Substitutions in a minibinder against an HTH arsR-type domain-containing protein

The target was an HTH arsR-type domain-containing protein, represented by this sequence: MFQKKYYFCSMDVGIIEKAANAIADKHRLSIIMEVAHKGKIVCGDVCCLCSLSQPTVSHHVKILVDSGVLNSVKSGRIVELTLNKEMMKQLSMFFLKLS

The starting binder was: GFSKEELLELLKEKFEKKGLDPMLFLAFKAVILAEESKEEIIEFLKELLEVAKEEAKKNPKHKAYVETAEELIKYLENN

Folding the sequences together gives this model.
């Protein structure tokens, strides 16, 4: 049962639900929009761009990365964030079905 | 020509006028902002349209999502 369909079904529900919970927050939505708009954001810059404290940003970014909504890439001491476009497309379809 | 800003304003207008889900608006907006080309956005909207058509068979409320996706695709194909 290595088929993409089977893999997708067995993990997709839990993954999608975790991602849906991750974006159900006003602050996390703001972070997502900035990352989507700019394409790539250095993690250290998020607090200034979103008007959030650094501890708040660190908490929310961790949730977004752990859920798969954002990708993070470490380059030396810098962490860069990008949007997981496939995840957001799947969330769009998921929410559409629940509407 | 194609303008993401105009597309997003059209999306916002349709969602507000038809009373559509604000969370779904933000999810669509994030995808549109992140896509790099008109062709990728059209592909995304066509996928949404297909899902919305299926949901509209059992929930007439989803007809507004069908119409919205069609209008956005038409905008992109004409610009």
């Amino acid at each position: 049962m290595f088929q993409k369909k089977y893999y997708f079904c067995s993990m997709d529900v839990g993954i999608i639900e975790k991602a849906a919970n991750a974006i159900a927050d006003k602050h996390r939505l703001s972070i997502i929009m900035e990352v989507a708009h700019k394409g790539k954001i250095v993690c250290g810059d998020v607090c200034c761009l979103c008007s959030l404290s650094q501890p708040t940003v660190s908490h929310h970014v961790k949730i977004l990365v752990d859920s798969g909504v954002l990708n993070s890439v470490k380059s030396g001491r810098i962490v860069e964030l990008t949007l997981n476009k496939e995840m957001m497309k799947q969330l769009s379809m998921f929410f559409l079905k629940l509407s | 020509g194609f303008s993401k800003e105009e597309l997003l304003e059209l999306l916002k207008e349709k969602f507000e006028k038809k009373g559509l889900d604000p969370m779904l608006f933000l999810a669509f907006k994030a995808v549109i902002l992140a896509e790099e080309s008109k062709e990728e956005i059209i592909e995304f909207l066509k996928e949404l349209l297909e899902v919305a058509k299926e949901e509209a068979k059992k929930n007439p409320k989803h007809k507004a999502y069908v119409e919205t996706a069609e209008e956005l695709i038409k905008y992109l194909e004409n610009n």

All structures and binding outcomes here come from calculation, not from experiment.

The first trial made the substitution A30G in the binder's second helix, where alanine rested against target M33. The predicted effect was strongly negative, and the starting design remained the baseline. The binder could no longer be placed reliably on the target. Glycine removed the contacting methyl group and probably also made the helix less stable.

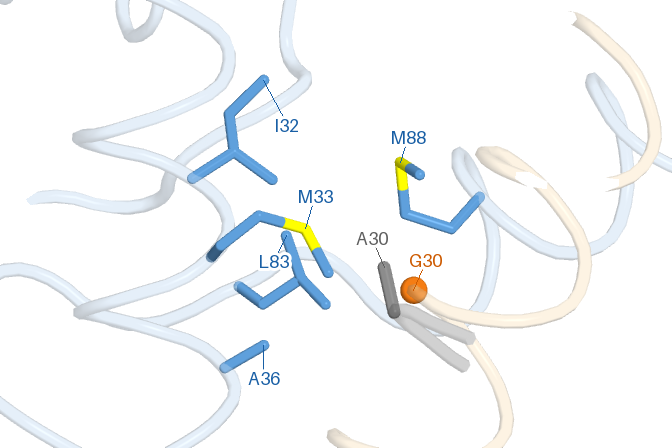
A30G beside target I32, M33, A36, L83 and M88, with the old side chain gray, the new one orange and target residues blue. These views use one predicted model apiece and draw its polar contacts as dashes; the description keeps to bonds found in a majority of the models.

Trial 2 combined L24G and V31K in the same helix. L24 had touched target S92, F95 and L96, and V31 target M88 and K89. The modelled interface deteriorated sharply. K31 kept valine's partners, whereas G24 only grazed F95. Lost hydrophobic packing was a plausible cause, although a positive charge beside target K89 may also have contributed.

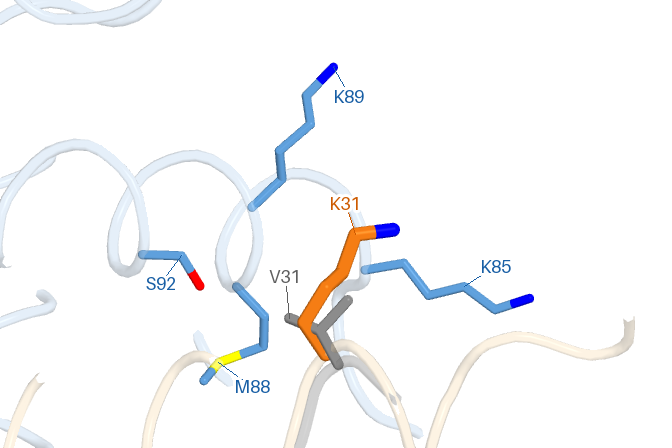
V31K with target K85, M88, K89 and S92.

Trial 3 paired M23W in the second helix with E47I in the third. M23 had lain against target I23, L29 and F95, while E47 only brushed target M93. The modelled interface improved, and this design became the baseline. W23 met target I23, A24 and F95, and I47 met target F8 and M93. Both may have covered nonpolar surface better, but neither could be credited alone.

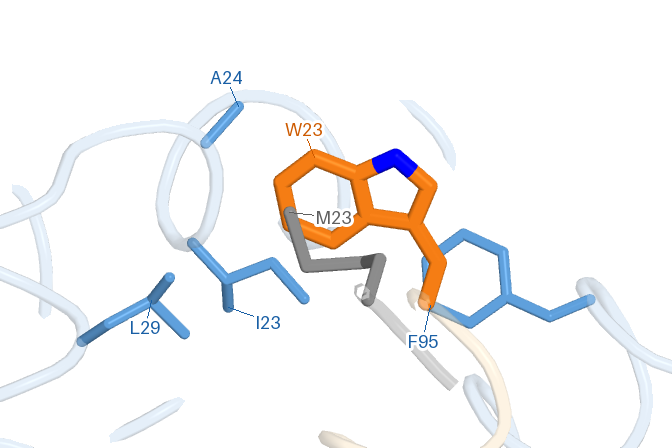
M23W among target I23, A24, L29 and F95.

Trial 4 introduced F28V at a second-helix position that scarcely reached target S92. The calculation favored it, and it was carried into the baseline. Valine's own contact was equally marginal, but binder L24 now reached target F95, and binder L48 reached target L96. The smaller side chain perhaps let these leucines settle against the target.

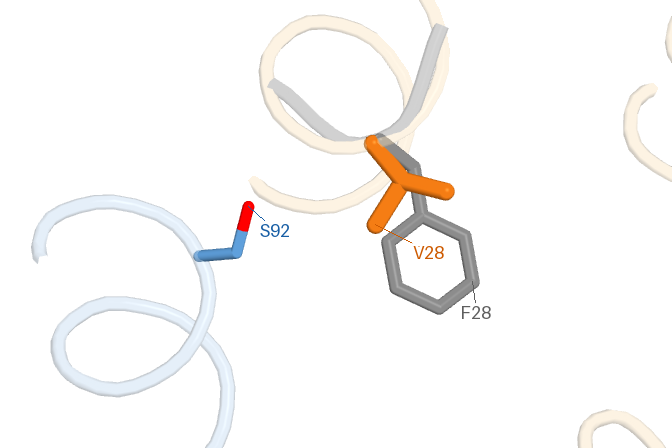
F28V next to target S92.

In trial 5, L48M replaced a third-helix leucine that contacted target S92, M93 and L96. The predicted effect was neutral, so the baseline stood. Methionine kept the same partners, suggesting that a flexible hydrophobic side chain of similar size could do the same job.

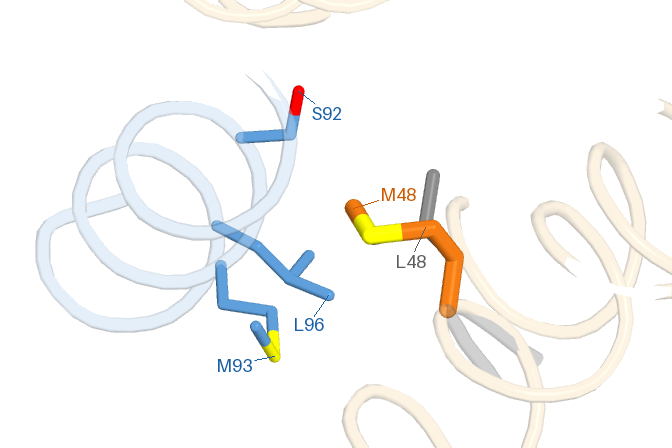
L48M facing target S92, M93 and L96.

Trial 6 made L26W and A34K in the second helix. L26 had touched target L29 and M33, and A34 target A36, L83 and K85. The pair was strongly disfavored. The binder adopted a different pose, with W26 against target F95 and K34 hydrogen-bonded to the backbone of target A24. One or both larger residues probably did not fit the original arrangement.

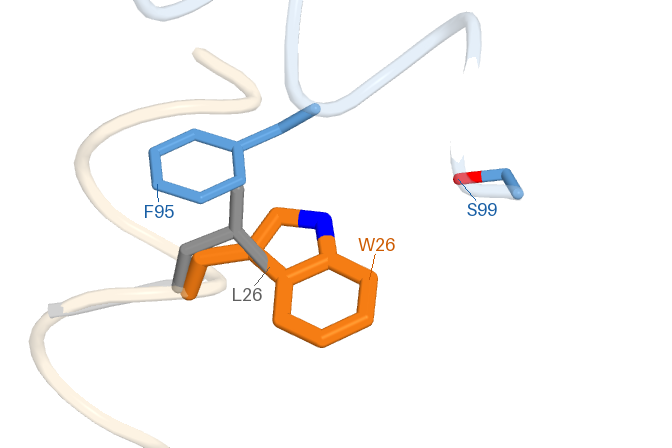
L26W near target F95 and S99, with the old binder superimposed on the new pose.

Trial 7 tested L24V, shortening the leucine that lay against target S92, F95 and L96. The modelled interface was about as good as before, and leucine was retained. Valine lost S92 but held F95 and L96, which may have been the more important partners for a nonpolar side chain.

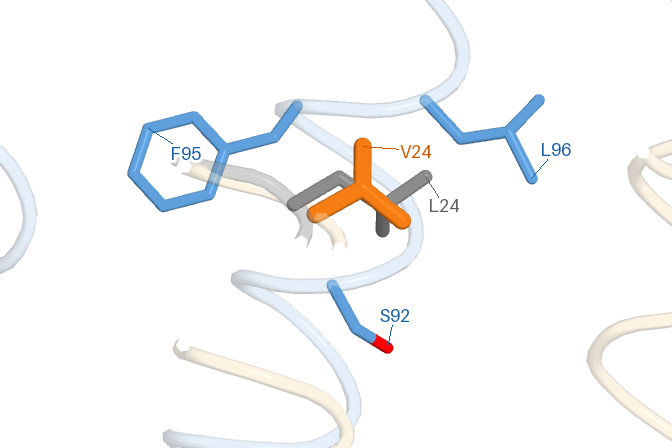
L24V with target S92, F95 and L96.

Trial 8 combined D21S, in a loop, with I47R. In the baseline, D21 lightly touched target F95 and S99, and I47 only skimmed target M93. The calculation showed no clear preference, and neither substitution was kept. S21 grazed S99, while R47 lay against M93 and formed a salt bridge with target E86. Repulsion from nearby target K89 may have offset that attraction.

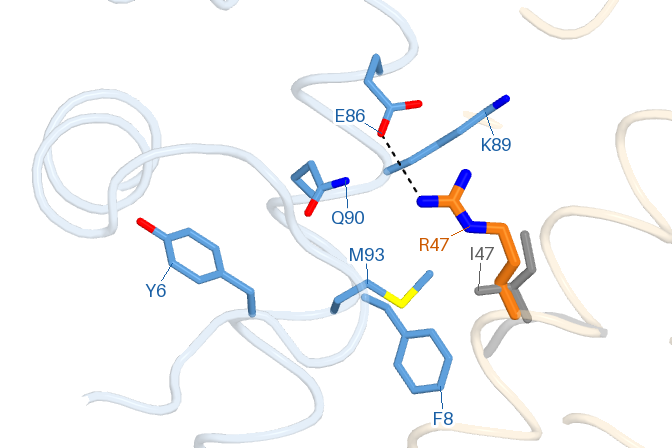
I47R among target Y6, F8, E86, K89, Q90 and M93.

In trial 9, H62F replaced a fourth-helix histidine that hydrogen-bonded to the backbone of target L96. Predicted binding was essentially unchanged, and histidine stayed. Phenylalanine could not form that bond but pressed against target L96 and S99, apparently an even exchange.

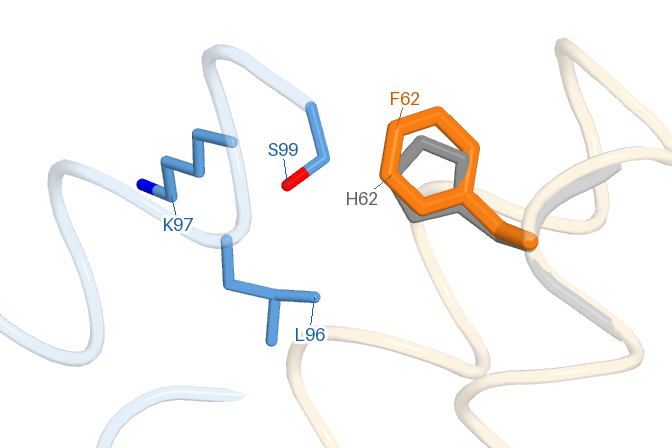
H62F beside target L96, K97 and S99.

Trial 10 examined D21S alone, at the loop residue bordering target F95 and S99. The predicted effect was negligible, leaving the baseline in place. Serine made only faint contact with S99, so the aspartate's charge seemed to contribute little.

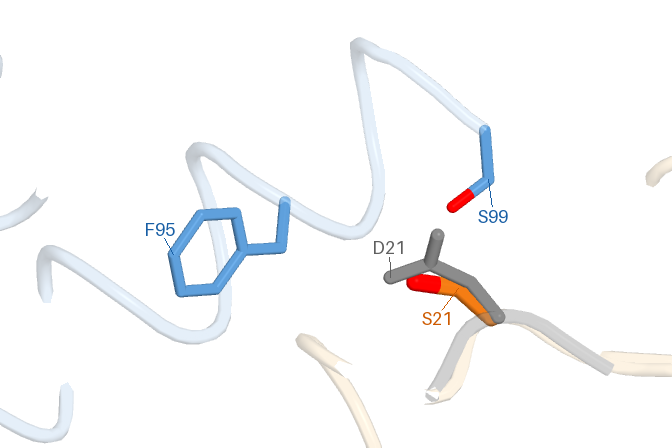
D21S near target F95 and S99.

Trial 11 joined V28Y with V51W. V28 had hardly touched target S92, whereas V51, in the third helix, sat against target M93, L96 and K97. The predicted effect was severely negative. No dependable pose emerged, so new contacts could not be assigned. Crowding by either aromatic side chain, in space previously filled by valine, was a reasonable explanation.

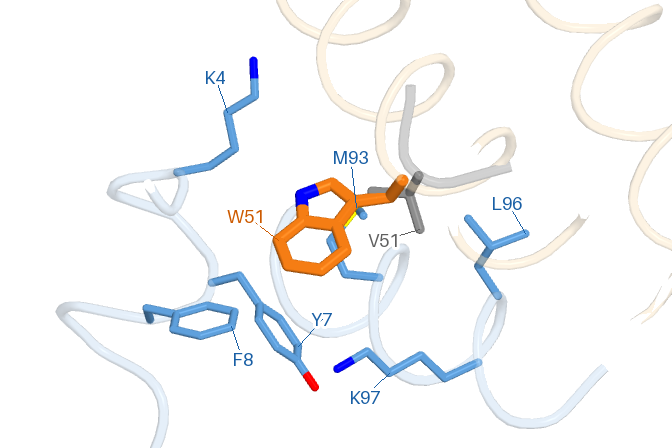
V51W with target K4, Y7, F8, M93, L96 and K97.

Trial 12 made W23M and H62F together. W23 had contacted target I23, A24 and F95, and H62 had bonded to the backbone of target L96. The modelled interface held level, and the baseline was kept. M23 retained target I23 and F95, while F62 met target L96 and S99. Since H62F alone was neutral, tryptophan did not appear essential in this background.

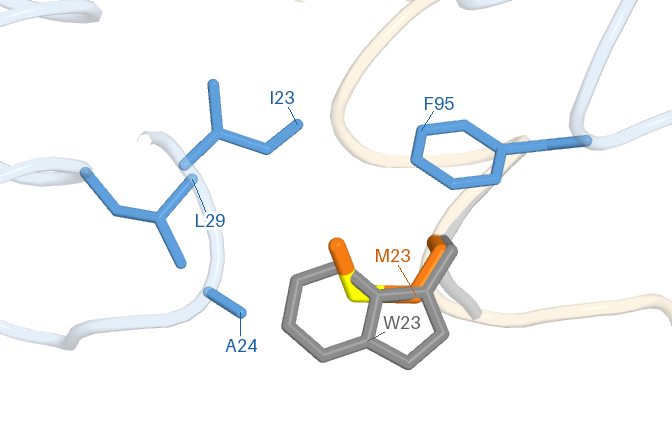
W23M among target I23, A24, L29 and F95.

Trial 13 paired D21F with H62I, altering the loop residue near target F95 and S99 and the histidine bonded to target L96. The calculation heavily disfavored this design. F21 only brushed F95 and S99, and I62 only brushed L96 and S99. The binder shifted, separating its A30 from target M33 and its A34 from target A36. Unlike phenylalanine at position 62, isoleucine may have failed to compensate for the lost hydrogen bond, though F21 could also have caused the shift.

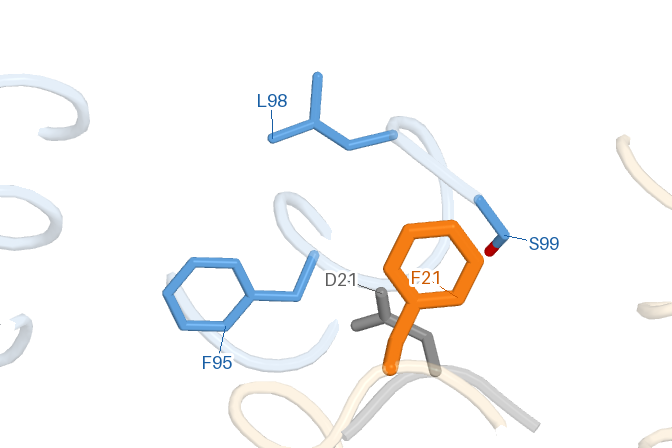
D21F beside target F95, L98 and S99.

Trial 14 introduced L24I and V28I, where leucine had contacted target S92, F95 and L96 and valine had grazed S92. The modelled interface deteriorated. I24 kept F95 and L96, and I28 remained marginal. Despite some gains elsewhere, binder A27, F44 and L48 lost contact with target F95, S92 and L96, respectively. Altered branching or added bulk may have disturbed the neighboring packing.

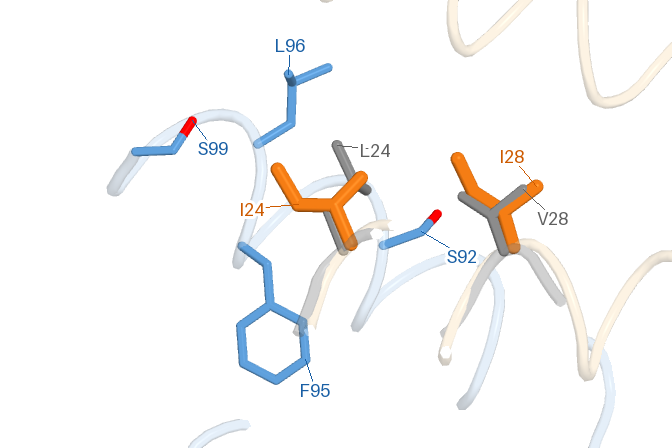
L24I and V28I with target S92, F95, L96 and S99.

In trial 15, D21N removed the charge from the loop residue skirting target F95 and S99. The predicted effect was neutral, and aspartate was retained. Asparagine hydrogen-bonded to S99 and to the backbone of F95. Such bonds at the edge of an interface may do little more than replace bonds to water.

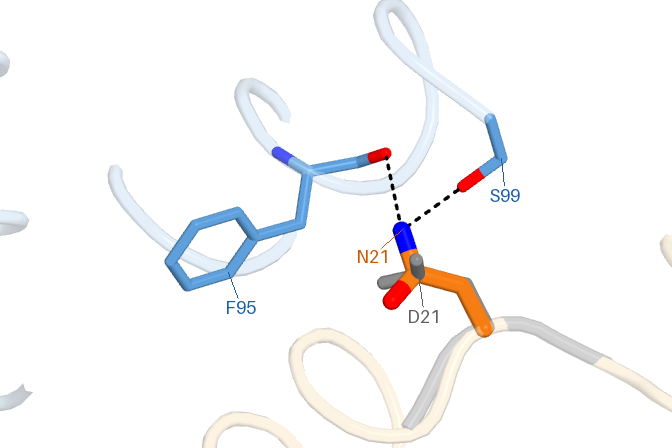
D21N next to target F95 and S99.

Trial 16 tested W23I, replacing the ring that spanned target I23, A24 and F95. The predicted effect was negative. Isoleucine touched only F95. This shorter, branched side chain apparently lacked the reach that let both tryptophan and methionine contact target I23.

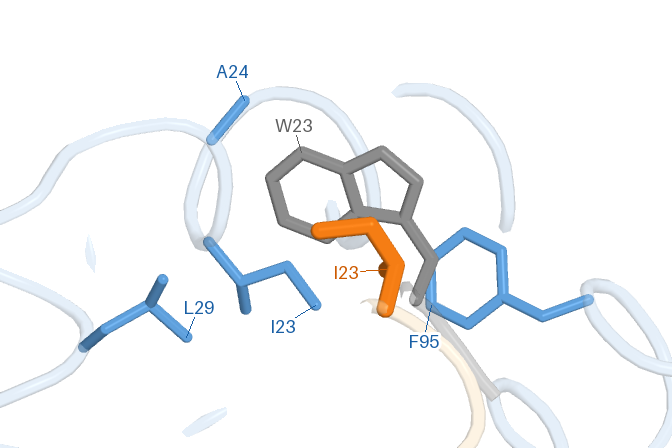
W23I facing target I23, A24, L29 and F95.

Trial 17 made E35D in the loop after the second helix, where glutamate formed salt bridges with target K85 and K89. The calculation rated it about equal to the baseline, and it was not adopted. The shorter aspartate paired only with K85, but binder E40 also gained a salt bridge to that lysine, possibly compensating.

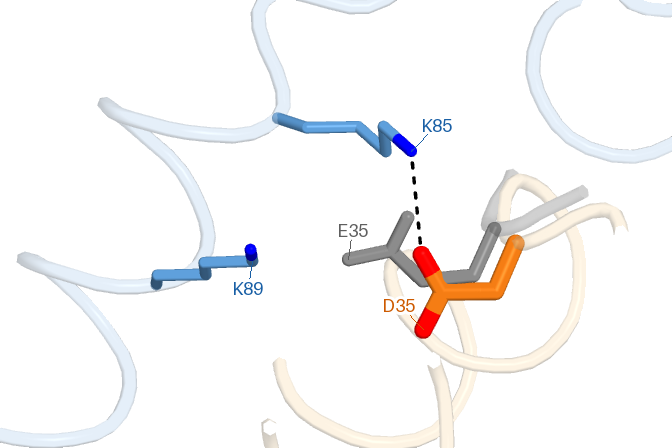
E35D with target K85 and K89.

The best design overall was the baseline established in trial 4, carrying M23W, F28V and E47I. Its interface was modelled with confidence and was strongly favored over that of the starting binder. Its sequence was: GFSKEELLELLKEKFEKKGLDPWLFLAVKAVILAEESKEEIIEFLKILLEVAKEEAKKNPKHKAYVETAEELIKYLENN

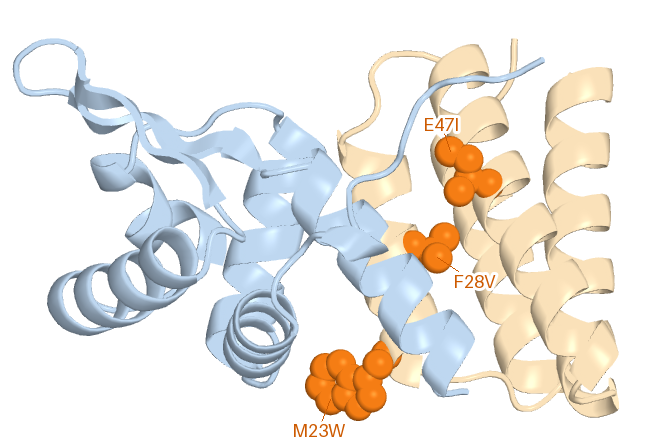
The final complex, with the target pale blue, the binder pale orange and side chains differing from the start as orange spheres.

Taken together, the predictions favored a largely hydrophobic binding face built on the second and third helices. Binder position 23 suited a long nonpolar side chain, tryptophan or methionine, reaching target I23 and F95. Leucine or valine at 24, leucine or methionine at 48, and valine at 51 covered the target patch around M93, F95 and L96. Binder L26 and A30 covered target M33, while binder V31 and A34 met target M88 and A36, respectively. Valine was preferred to phenylalanine at 28, and isoleucine at 47 was favored as part of a pair. At the margins, either acidic residue at binder position 35 complemented target K85, and histidine or phenylalanine at 62 engaged target L96.

The predictions argued against glycine at binder position 30 and isoleucine at 23. They also disfavored L24G with V31K, L26W with A34K, V28Y with V51W, D21F with H62I, and L24I with V28I, although no single member of those pairs was isolated as the cause. Added polar contacts at the rim brought no clear predicted gain, so the calculation chiefly favored nonpolar side chains sized to the space available.